Designing a minibinder against an Anaerolineae response regulator

The target is a two-component system response regulator from Anaerolineae, possibly just one domain of it.

Target sequence: MVHDMAPVKPISVLYIEDNFINVRLVRRMLRQTTYEVAWAESVQAGIDAALDEHPDIFILDMHIPEVSGYDALKLIKEDDALKRIPVIVLTADPSEILREKCVALGVDDYQFKPVSRQRLLQSLNQISKKRA

Starting binder sequence: VSGGITVDELYYPILLFAIAVDELQKELGAKEVRRRYPKAFERVEELFKELGRLEEEARRRAAQ

Every structure and binding outcome described here is a computer prediction, not a measurement.

Problem: Are the binder replacements D22S, F48Y and A58L together predicted to weaken binding relative to the template, the best design so far?

Solution: Yes, greatly. In the starting design, D22 on the first helix makes polar contacts with target N19, N22 and K113, F48 on the third helix rests against target I21, R24, L25 and R28, and A58 has no steady partner. The variant cannot be placed reliably on the target, so contacts cannot explain the loss.

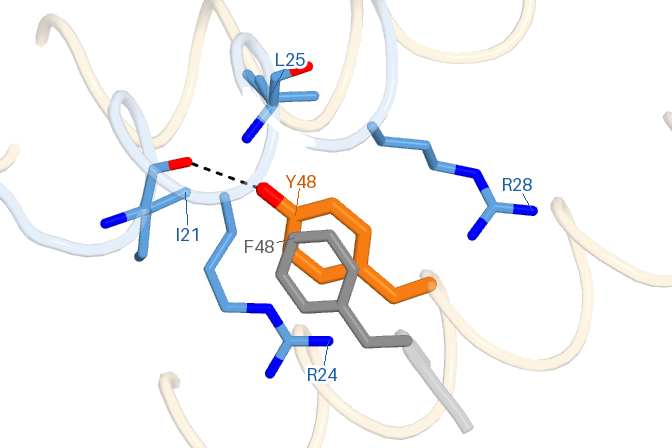
F48Y beside target I21, R24, L25 and R28, with the old side chain gray, the new one orange and target residues blue. Only one of the repeated predictions is pictured each time, with dashes for its possible hydrogen bonds; the text goes by what most predictions agree on, which may be fewer bonds.

Problem: Is the A18V variant expected to bind more tightly than the template?

Solution: No, far less tightly. A18 lies against target I21 and forms a backbone hydrogen bond with N19. Valine yields no trustworthy binding arrangement, perhaps because its branched side chain crowds this close approach.

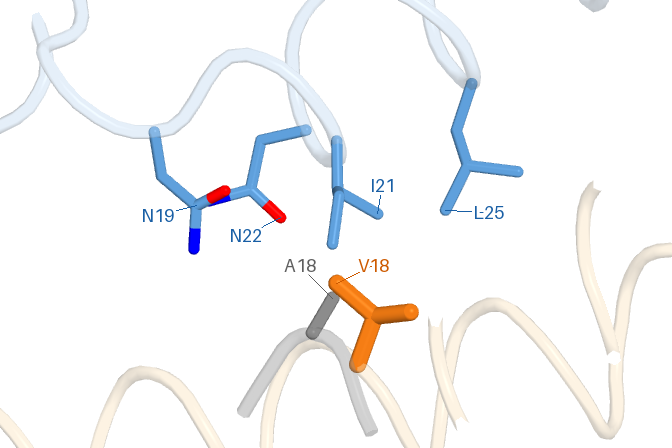
A18V with target N19, I21, N22 and L25.

Problem: Does F48Y alone make the modelled binder stickier?

Solution: No, less sticky. Tyrosine keeps phenylalanine's partners and adds hydrogen bonds to the backbone of target I21 and L25. These may not repay the cost of taking its hydroxyl out of water.

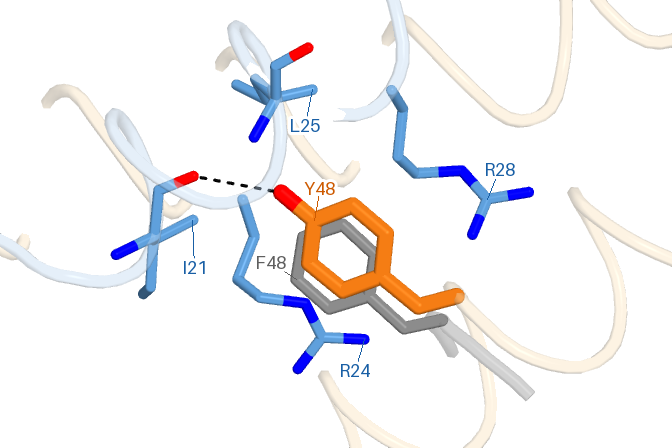
F48Y with target I21, R24, L25 and R28.

Problem: Does F48I weaken predicted binding?

Solution: Yes, it does. Isoleucine reaches only target R24, giving up I21, L25 and R28. It seems too short to cover the surface that the flat ring spans.

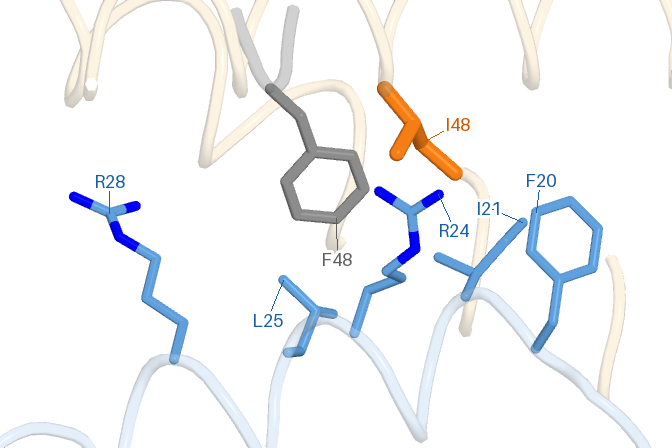
F48I with target F20, I21, R24, L25 and R28.

Problem: Is the variant with L15N, D22S and A58L predicted to bind more tightly than the template?

Solution: Yes, more tightly, and it becomes the template. On the first helix, L15 touches only target L25, whereas N15 also reaches P114 and V115 and hydrogen-bonds to the V115 backbone. Binder V7 and D8 now engage target R117 and S116, respectively. S22 keeps a hydrogen bond to target N19, losing the N22 bond and K113 salt bridge but also removing a negative charge near E17. L58 has no steady contact. Better anchoring on the target loop may explain the gain, though no single replacement can be credited.

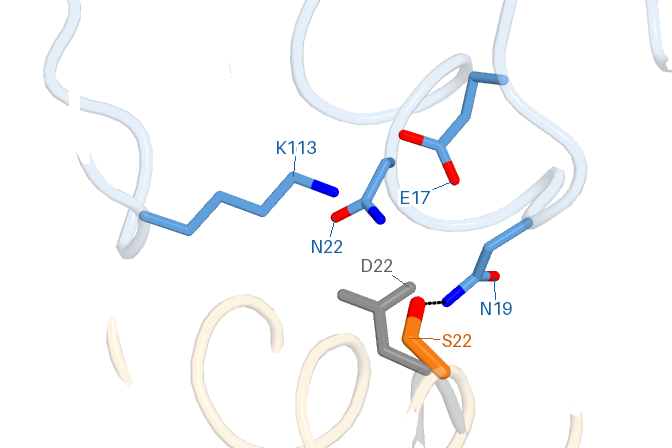
D22S with target E17, N19, N22 and K113.

Problem: Do I14Y, A18G and S22A make the modelled binder stickier?

Solution: No, far less sticky. Y14 adds target I21 to isoleucine's contact with L25. However, G18 loses alanine's packing on I21, and A22 only grazes target N19, where serine makes a hydrogen bond. Those losses, or glycine's tendency to loosen a helix, could be responsible.

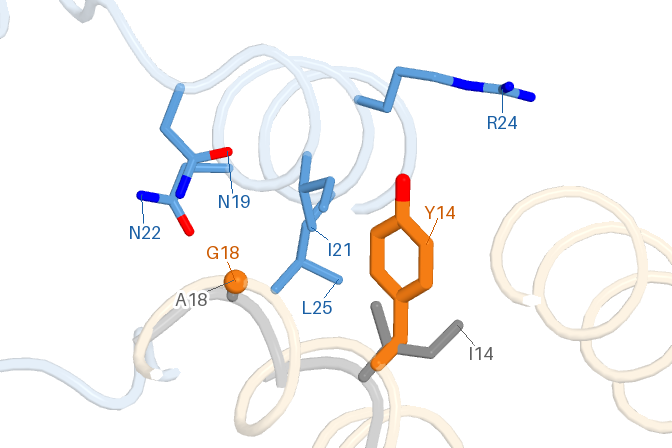
A18G and I14Y with target N19, I21, N22, R24 and L25.

Problem: Does F48Y weaken predicted binding in the current template?

Solution: Yes, it does. Tyrosine again hydrogen-bonds to the backbone of target I21 and L25, but here it also loses the ring's packing against I21. Results in both backgrounds suggest that this patch prefers a ring without a hydroxyl.

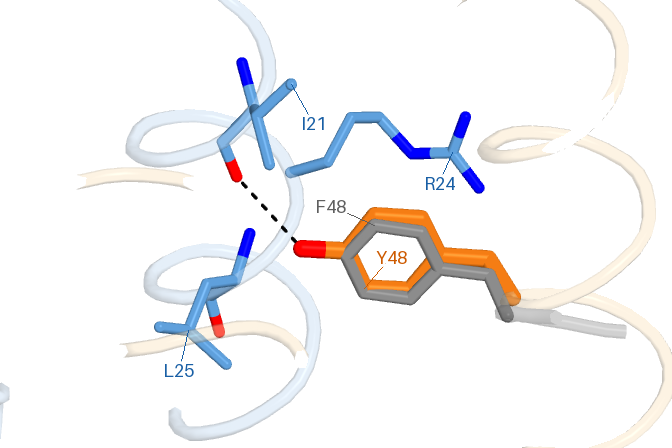
F48Y with target I21, R24 and L25.

Problem: Is the A18S variant expected to bind more tightly than the template?

Solution: No, about as tightly, so A18 stays. Serine preserves alanine's contacts and adds hydrogen bonds to target N19 and N22. It is apparently small enough to fit, though its new bonds may merely replace bonds to water.

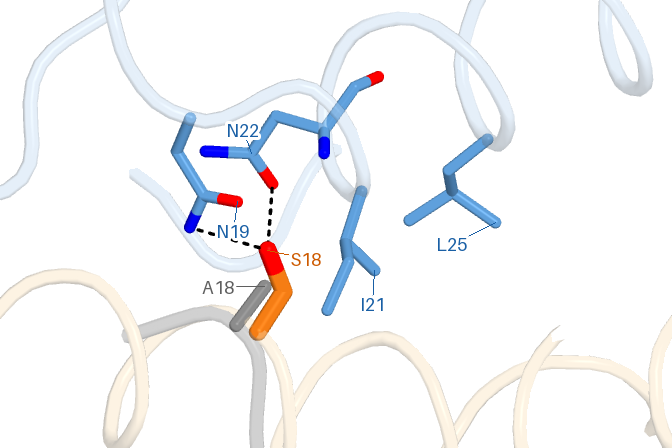
A18S with target N19, I21, N22 and L25.

Problem: Does V44F make the modelled binder stickier?

Solution: Yes, stickier, and this variant becomes the template. V44, on the third helix, touches only target I21, while phenylalanine also reaches R24. Nearby, binder F48 regains target R28, although binder E55 loses its salt bridge to that residue. The larger ring probably helps by covering both the isoleucine and the arginine's long side chain.

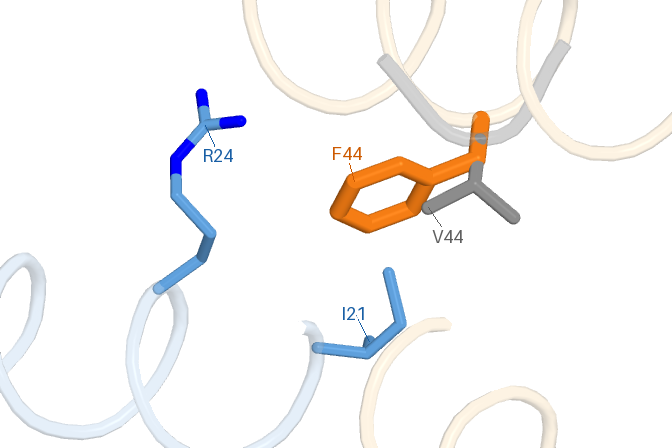
V44F with target I21 and R24.

Problem: Does R59K weaken predicted binding?

Solution: Yes, it does. R59, late in the third helix, hydrogen-bonds to target Q32 despite sitting near the like charges of R31 and R117. Lysine only brushes Q32, and the salt bridge between binder E55 and target R31 disappears. Arginine's longer reach and broader hydrogen-bonding tip may matter here.

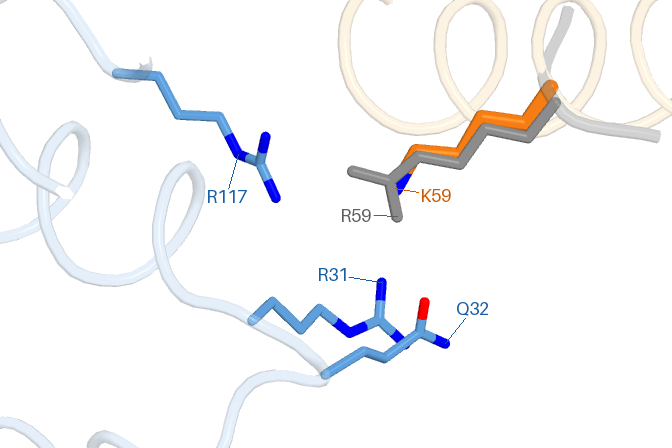
R59K with target R31, Q32 and R117.

Problem: Is the I19L variant predicted to bind more tightly than the template?

Solution: No, about as tightly, and I19 is kept. On the first helix, isoleucine rests on target P114, whereas leucine makes only glancing contact with A92 and K113. That particular packing therefore seems dispensable.

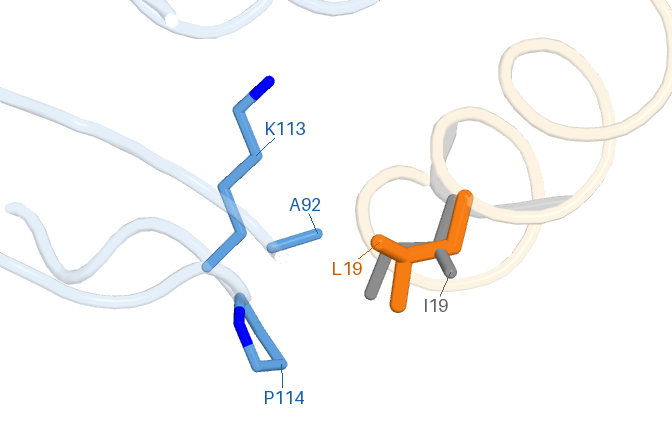
I19L with target A92, K113 and P114.

Problem: Do E9D, N15L and F44A make the modelled binder stickier?

Solution: No, far less sticky. Neither residue at position 9 holds a steady contact. L15 gains target M29 but cannot make asparagine's hydrogen bond to V115, and contacts from binder V7 and D8 to target R117 and S116 are lost. A44 gives up target I21 and R24 and scarcely reaches F20. Both helices appear to lose anchors, though the blame cannot be divided.

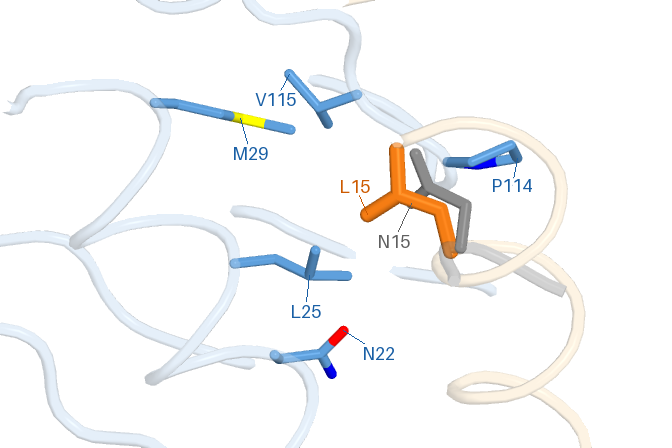
N15L with target N22, L25, M29, P114 and V115.

Problem: Does D8S weaken predicted binding?

Solution: Yes, it does. D8, early in the first helix, hydrogen-bonds to target S116 and the backbone of R117. Serine keeps no steady contact, and binder V7 and Y12 slip off target R117 and P114, respectively. Aspartate's longer, charged side chain seems to pin this end of the helix.

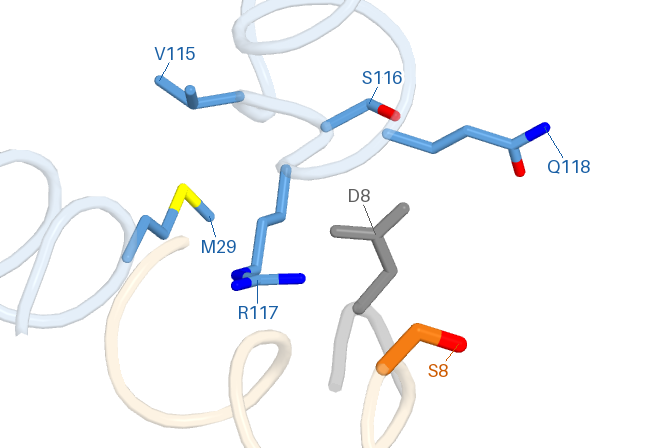
D8S with target M29, V115, S116, R117 and Q118.

Problem: Is the variant with I14L, K26L and R59L expected to bind more tightly than the template?

Solution: No, less tightly. L14 keeps the contact with target L25, and L26 adds target P65 to lysine's contact with H63. L59 escapes the nearby positive charges but loses the hydrogen bond to target Q32. That loss echoes R59K, though the other replacements may contribute.

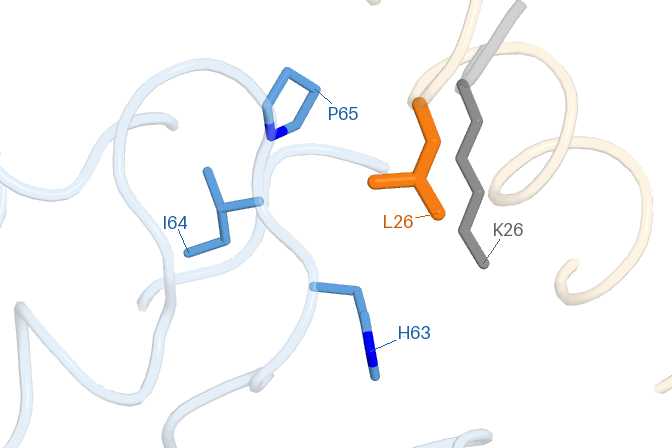
K26L with target H63, I64 and P65.

Problem: Do A18Q, V21Q and F48W make the modelled binder stickier?

Solution: No, far less sticky. Q18 touches target I21 and N22 but loses the backbone hydrogen bond with N19. Q21 trades valine's packing on N19 for a hydrogen bond, and W48 keeps phenylalanine's partners. Given the A18V result, crowding at position 18 is a plausible but unproven cause.

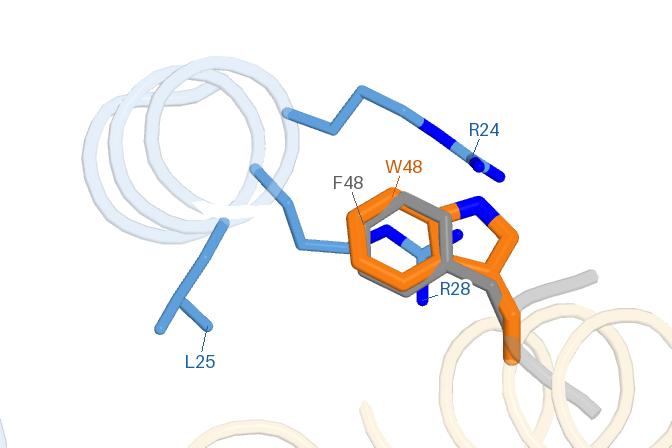
F48W with target R24, L25 and R28.

Problem: Does E55Y weaken predicted binding?

Solution: Yes, it does. E55, on the third helix, forms a salt bridge with target R31, whereas tyrosine finds no steady partner. A negative charge appears to suit this arginine-rich edge better than a neutral ring.

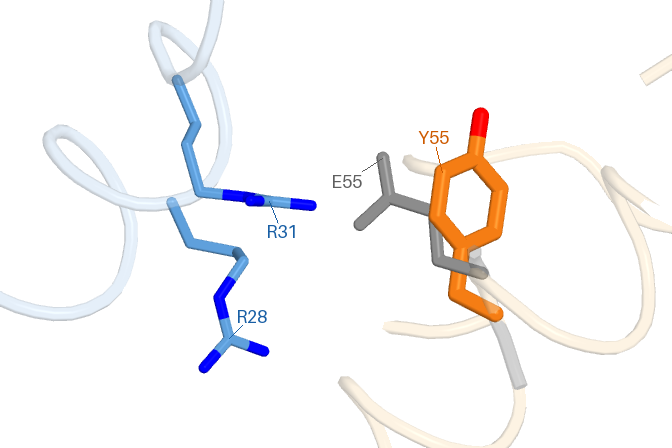
E55Y with target R28 and R31.

The best design overall carries L15N, D22S, V44F and A58L. It has a confidently modelled interface and is predicted to bind far better than the starting design.

Final binder sequence: VSGGITVDELYYPINLFAIAVSELQKELGAKEVRRRYPKAFERFEELFKELGRLEEELRRRAAQ

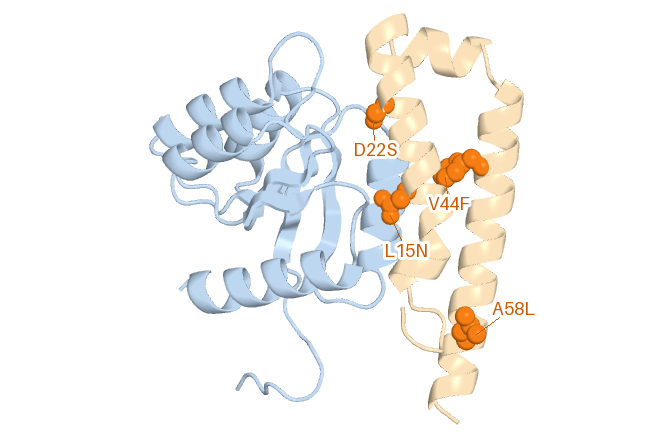
The whole final complex, with the target pale blue, the binder pale orange and side chains that differ from the start as orange spheres.

For this target, the predictions favor nonpolar packing on its I21, R24, L25 and R28, flanked by polar anchors. Phenylalanines at binder positions 44 and 48 supply much of that packing, supported by Y11, I14, F17 and F41. Position 18 seems to need a small side chain, alanine or serine. On the first helix, D8 and N15 bond to the target's stretch from V115 to R117, and S22 bonds to its N19, although N15 and S22 are favored only as part of a group. On the third helix, the predictions favor an acidic residue at 55 facing target R31 and arginine at 59 reaching Q32.

They argue against valine at 18, tyrosine or isoleucine at 48, and giving up the polar contacts at 8, 55 or 59. Extra hydrogen bonds alone do not ensure better predicted binding.